The target is L-rhamnose 1-epimerase from Actinomycetes.

Target sequence: MTSDTPLTRACFQLRVKPERLAEYRERHAAVWPDMLRALKASGWNNYSLFVSDDGLLIGYVETPSLAAAQAAMAETEVNARWQAEMAEFFVDLDGAPDEGFLPLTEVFHLEDQLAALTDTADTADTEGTAR

Starting minibinder: SPNERLKQQVYQQAAQIEEDLLTLRYYLRRAVKKQAAEAGGSEGARKRAKQLLALINSIFREAVRAVMEAKERLLAAIQ

All structures and binding effects here are model predictions, so experiments might show something different.

Q: The binder's Tyr26 lies against the target's Gly100, Phe101 and Leu102. Does arginine in place of Tyr26 hurt predicted binding?

A: Yes, it does, and the starting design remains the current lead. No reliable pose emerges. This largely nonpolar patch probably suits an aromatic ring better than a charged side chain.

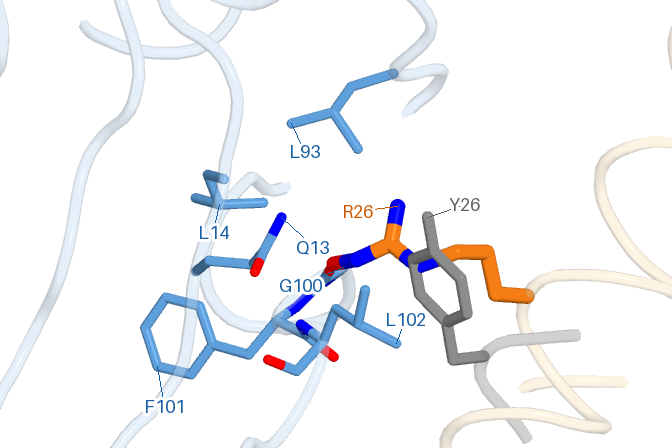
Arginine (orange) in place of the binder's Tyr26 (gray), with target residues including Gly100, Phe101 and Leu102 in blue. The close-ups each come from a single predicted structure, whose polar contacts are dashed; the description keeps to bonds found in a majority of the models.

Q: The binder's Lys33 rests against the target's Asp94. Is a design with tyrosine in place of Lys33 going to bind worse?

A: Yes, it is predicted to bind worse, and the edit is dropped. Its placement is uncertain, but losing a positive charge beside an aspartate is a plausible cost.

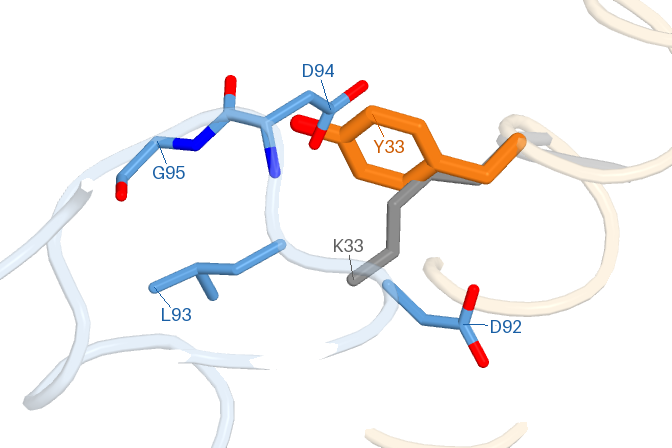
Tyrosine in place of Lys33, overlaid on the earlier pose near the target's Asp92 and Asp94.

Q: Take methionine in place of Tyr11, lysine in place of Tyr26, histidine in place of Arg29 and tyrosine in place of Lys33. On the target, Tyr11 touches Thr5 and Pro6, Tyr26 covers Gly100 through Leu102, Arg29 grazes Asp94 and Glu99, and Lys33 meets Asp94. Would this design be preferred over the current lead?

A: No, the current lead is predicted to bind better and stays. Without a dependable pose, no single edit can be blamed, though tyrosine at 33 is already unfavorable alone.

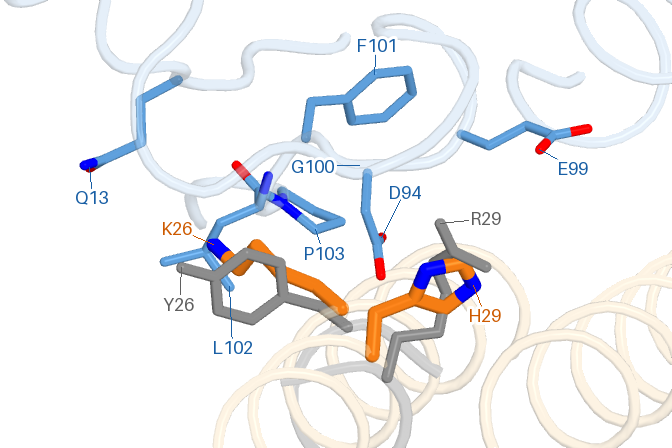
Lysine in place of Tyr26 and histidine in place of Arg29, overlaid on the earlier pose near the target's Asp94 and Glu99 through Pro103.

Q: The binder's Glu18, on its first helix, hydrogen-bonds to the target's Ser65. Does alanine in place of Glu18 weaken or strengthen binding?

A: It strengthens predicted binding, and this design becomes the current lead. Ala18 only brushes the target's Ala67, and the binder shifts. Its Glu19, Leu22 and Asn57 gain packing against the target's Pro103, Phe101 and Glu99 respectively, while contacts with Pro6, Asp94 and the Thr105 backbone are lost. A small side chain may allow a fit worth more than the hydrogen bond.

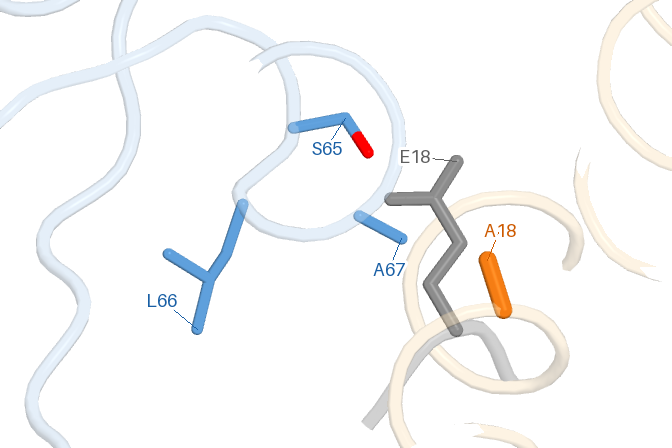
Alanine in place of Glu18, beside the target's Ser65, Leu66 and Ala67.

Q: The binder's Arg25 lies along the target's Glu99 and hydrogen-bonds to its backbone. Is binding enhanced by methionine in place of Arg25?

A: No, predicted binding is greatly diminished, and Arg25 stays. The design cannot be placed reliably. Methionine is also long but cannot donate that hydrogen bond, so arginine's charged tip probably matters.

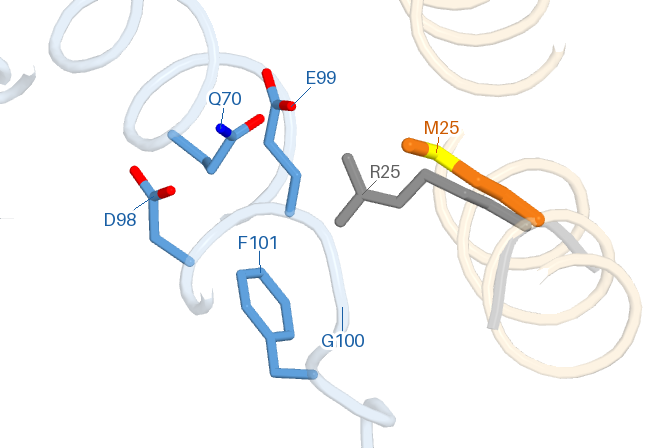
Methionine in place of Arg25, overlaid on the earlier pose near the target's Gln70, Asp98 and Glu99.

Q: The binder's Ala18 just reaches the target's Ala67. Does glycine in place of Ala18 hurt binding?

A: No, it is predicted to help, and the edit is kept. Gly18 still skims Ala67, while the binder's Tyr11, Ala15 and Leu22 gain contacts with the target's Pro6, Ser65 and Leu66 respectively. The trend from glutamate to alanine to glycine suggests that less bulk here lets neighbors settle against the target.

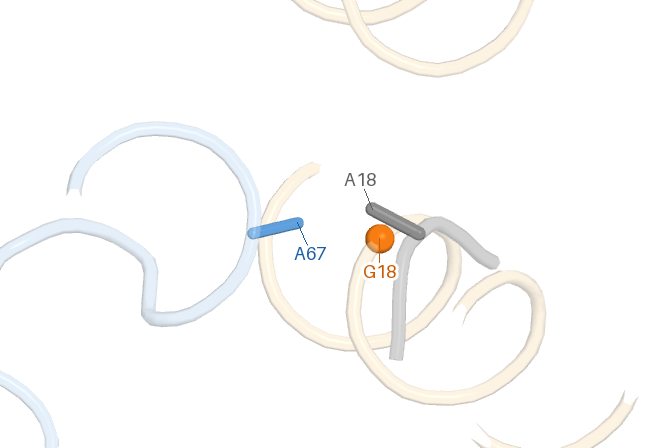
Glycine in place of Ala18, opposite the target's Ala67.

Q: The binder's Gln8 makes glancing contact with the target's Pro6. Is a design with serine in place of Gln8 going to bind worse?

A: No, the two are predicted to bind about equally, so the current lead stands. Ser8 has no lasting target contact, and the old one apparently contributes little.

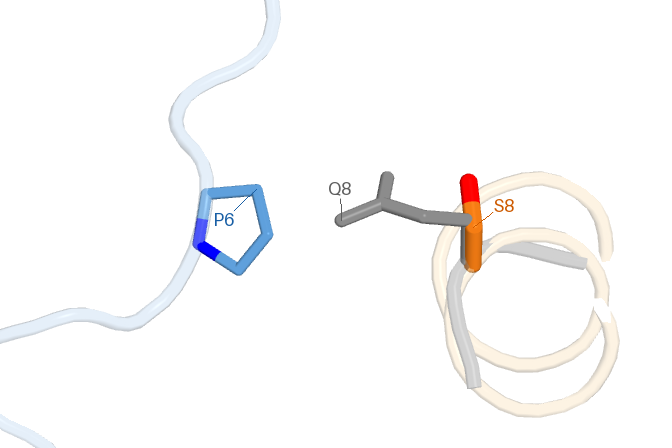
Serine in place of Gln8, near the target's Pro6.

Q: Consider arginine in place of Gln8, which grazes the target's Pro6, and serine in place of Asn57, which hydrogen-bonds to the target's Glu99 from the second helix. Would this design be preferred?

A: No, neither it nor the current lead is predicted to bind better, and the edits are set aside. Arg8 finds no steady partner, and Ser57 keeps the hydrogen bond. The binder's Arg65 gains a salt bridge to the target's Glu75 while its Leu53 leaves the target's Asp94, changes that may cancel.

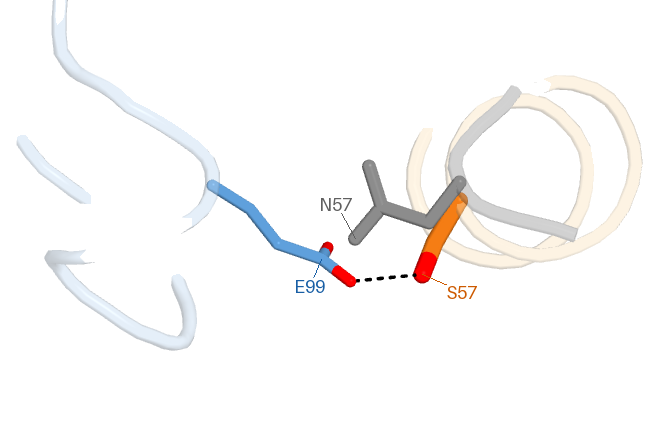
Serine in place of Asn57, beside the target's Glu99.

Q: In the current lead, Tyr26 leans on the target's Leu102. Does arginine in place of Tyr26 weaken or strengthen binding in this setting?

A: It weakens predicted binding sharply, and tyrosine stays. Again no trustworthy pose emerges. Even with less packing than at the start, the ring seems to suit this nonpolar surface far better than a charge does.

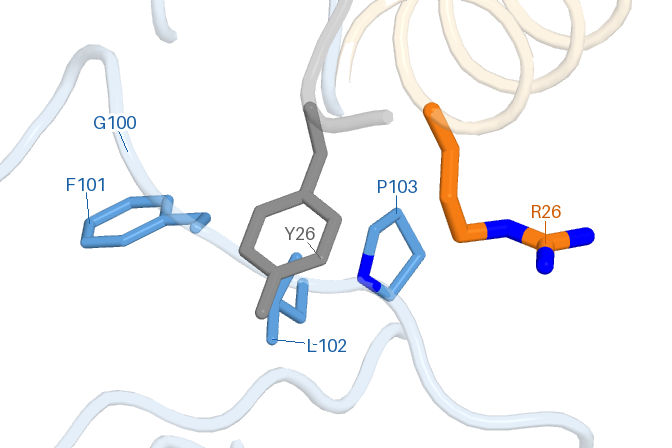
Arginine in place of Tyr26, with the target's Gly100 through Pro103.

Q: The binder's Asn57 hydrogen-bonds to the target's Glu99. Is binding enhanced by glutamine in place of Asn57?

A: No, predicted binding is essentially unaltered, and the edit is not kept. Gln57 preserves the bond and adds packing against Glu99. Asparagine, serine and glutamine all supply a donor, so length seems to matter little.

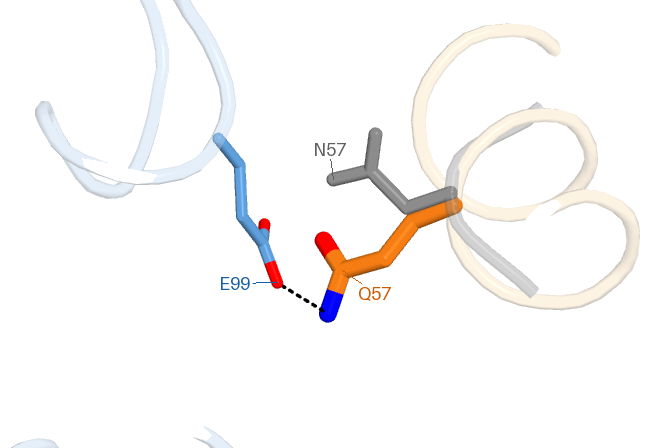
Glutamine in place of Asn57, beside the target's Glu99.

Q: Leu53, on the binder's second helix, sits against the target's Asp94. Does arginine in place of Leu53 hurt binding?

A: No, it helps in the prediction, and this design becomes the current lead. Arg53 forms a salt bridge with Asp94 and a hydrogen bond to the target's Asp92 backbone, which the binder's Lys33 gives up. A positive side chain likely complements this acidic loop better than a hydrocarbon.

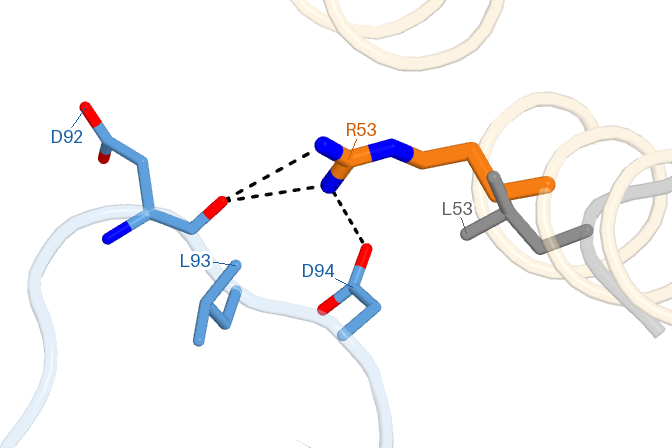
Arginine in place of Leu53, with the target's Asp92, Leu93 and Asp94.

Q: Take valine in place of Arg25, glycine in place of Lys50, lysine in place of Arg53 and phenylalanine in place of Leu75. On the target, Arg25 holds Glu99, Lys50 touches Asp94, Arg53 engages Asp92 and Asp94, and Leu75 has no regular partner. Is this design going to bind worse?

A: Yes, it is predicted to bind far worse and is discarded. The binder adopts a different pose, with Phe75 against the target's Asp4 and Pro6, and Val25, Gly50 and Lys53 all disengaged. Losing their hold on the acidic residues probably matters, though the edits cannot be separated.

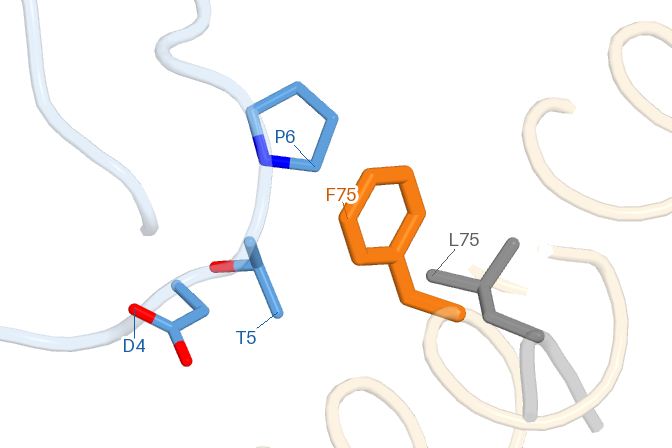
Phenylalanine in place of Leu75 near the target's Asp4, Thr5 and Pro6, with the old binder overlaid on the new pose.

Q: Consider glutamine in place of Thr23, alanine in place of Gln35, lysine in place of Ala36 and serine in place of Asn57. Thr23 brushes the target's Leu102 and Pro103, Asn57 now only grazes its Glu99, and the other two make no steady contact. Would this design be preferred over the current lead?

A: Yes, it is predicted to bind better, and all four edits carry forward. Gln23 lies against the target's Pro103 and hydrogen-bonds to its backbone, Lys36 forms a salt bridge with the target's Asp94, and Ser57 hydrogen-bonds to Glu99. The binder's Arg25 and Tyr26 gain contacts, while its Ala15, Tyr27 and Arg61 lose some. The new polar bonds plausibly help, but no edit can be credited alone.

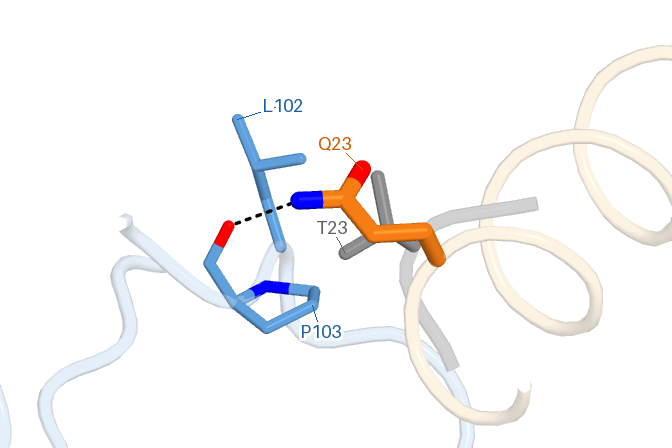
Glutamine in place of Thr23, beside the target's Leu102 and Pro103.

Q: The binder's Ala15 scarcely reaches the target's Thr8, and the binder's Leu74 has no lasting target contact. Does leucine in place of Ala15, with glutamine in place of Leu74, weaken or strengthen binding?

A: The pair strengthens predicted binding and joins the current lead. Leu15 nestles against the target's Thr8 and Ser65, and the binder's Arg61 and Val64 gain packing against the target's Ala71. Gln74 stays out of contact, so better filling at 15 is a plausible reason, though neither edit is tested alone.

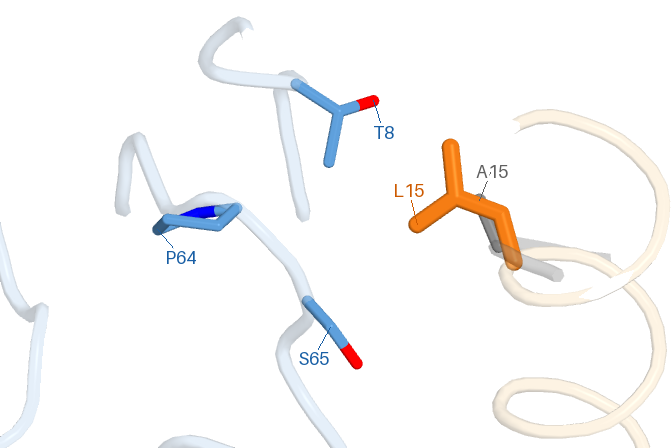
Leucine in place of Ala15, with the target's Thr8, Pro64 and Ser65.

Q: The binder's Met68 rests on the target's Ala68. Is binding enhanced by glutamate in place of Met68?

A: No, modelled binding is essentially unaltered, and methionine stays. Glu68 touches the same alanine, suggesting that either flexible side chain can supply this contact.

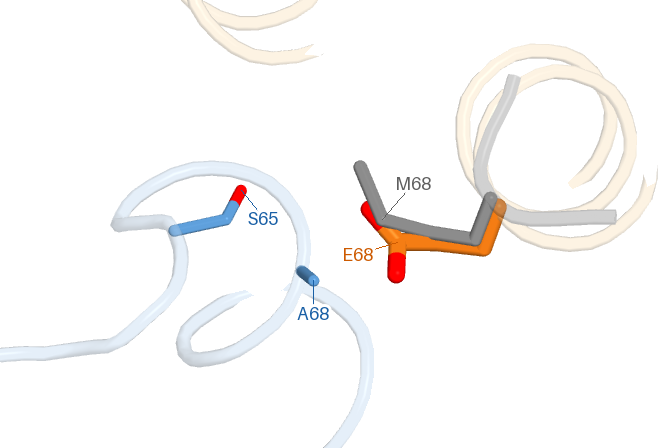
Glutamate in place of Met68, near the target's Ser65 and Ala68.

Q: Take glutamate in place of Arg25, proline in place of Arg29, tyrosine in place of Lys33 and leucine in place of Phe60. Arg25 hydrogen-bonds to the target's Gln70 and the backbone of Asp98 and Glu99. Arg29 bonds to the target's backbone at Asp94, Ala96 and Glu99, and pairs with Glu99's charge. Lys33 forms salt bridges with the target's Asp92 and Asp94, and Phe60 covers its Ala67. Do these edits hurt binding?

A: Yes, they hurt predicted binding severely, and none is kept. There is no credible pose to inspect. Three positive charges vanish, a negative one faces acidic residues, and proline may disrupt the helix, so any of these could contribute.

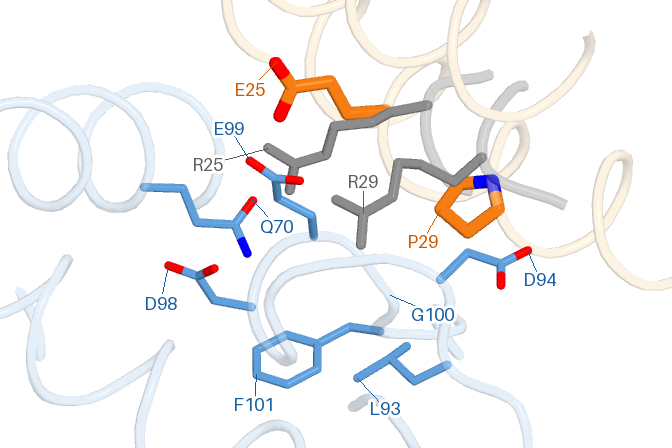
Proline in place of Arg29 and glutamate in place of Arg25, near the target's Gln70, Asp94, Asp98 and Glu99.

Q: The binder's Lys36 forms a salt bridge with the target's Asp94. Is a design with tyrosine in place of Lys36 going to bind worse?

A: Yes, it is predicted to bind far worse, and lysine stays. Tyr36 makes no steady contact. Despite some gains elsewhere, the binder's Arg29 and Arg30 lose their salt bridges to the target's Glu99 and Asp92, and Arg29 releases the target's Ala96 backbone. Lys36 appears to support a wider charged network.

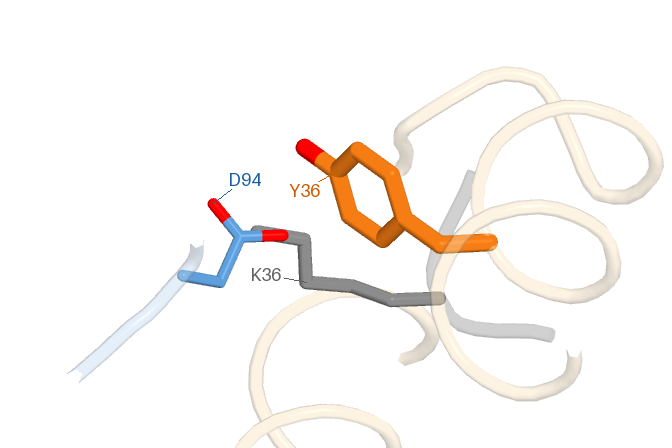
Tyrosine in place of Lys36, near the target's Asp94.

The best design overall carries Leu15, Gly18, Gln23, Ala35, Lys36, Arg53, Ser57 and Gln74. It is predicted to bind far better than the start, and its interface is modelled with confidence.

Final sequence: SPNERLKQQVYQQALQIGEDLLQLRYYLRRAVKKAKAEAGGSEGARKRAKQLRALISSIFREAVRAVMEAKERQLAAIQ

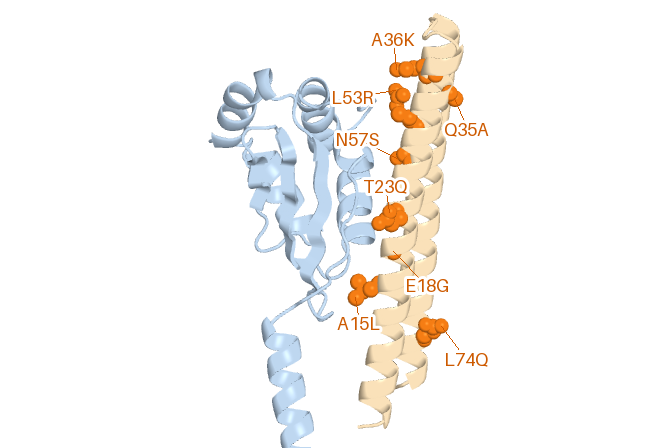
The final complex, with the target pale blue, the binder pale orange and side chains that differ from the start as orange spheres.

The predictions favor a binder that surrounds the target's acidic stretch, Asp92 through Glu99, with long, positive side chains. The binder's Arg25, Arg29, Arg30, Lys33, Lys36 and Arg53 fill that role, with single edits supporting positions 25, 33, 36 and 53. Nearby, position 57 accepts any of the hydrogen-bond donors tried.

They also favor an aromatic ring at binder position 26 against the target's Phe101 and Leu102, and minimal bulk at 18. The binder's Leu22, Phe60 and Val64 provide nonpolar packing around the target's Ala67. A larger nonpolar residue at 15 and glutamine at 23 appear useful, though each arrives with other edits, while positions 8 and 68 tolerate the changes tried. What the predictions disfavor is a positive charge at 26, a large side chain at 18, and trading the positive charges at 25, 33 or 36 for neutral bulk.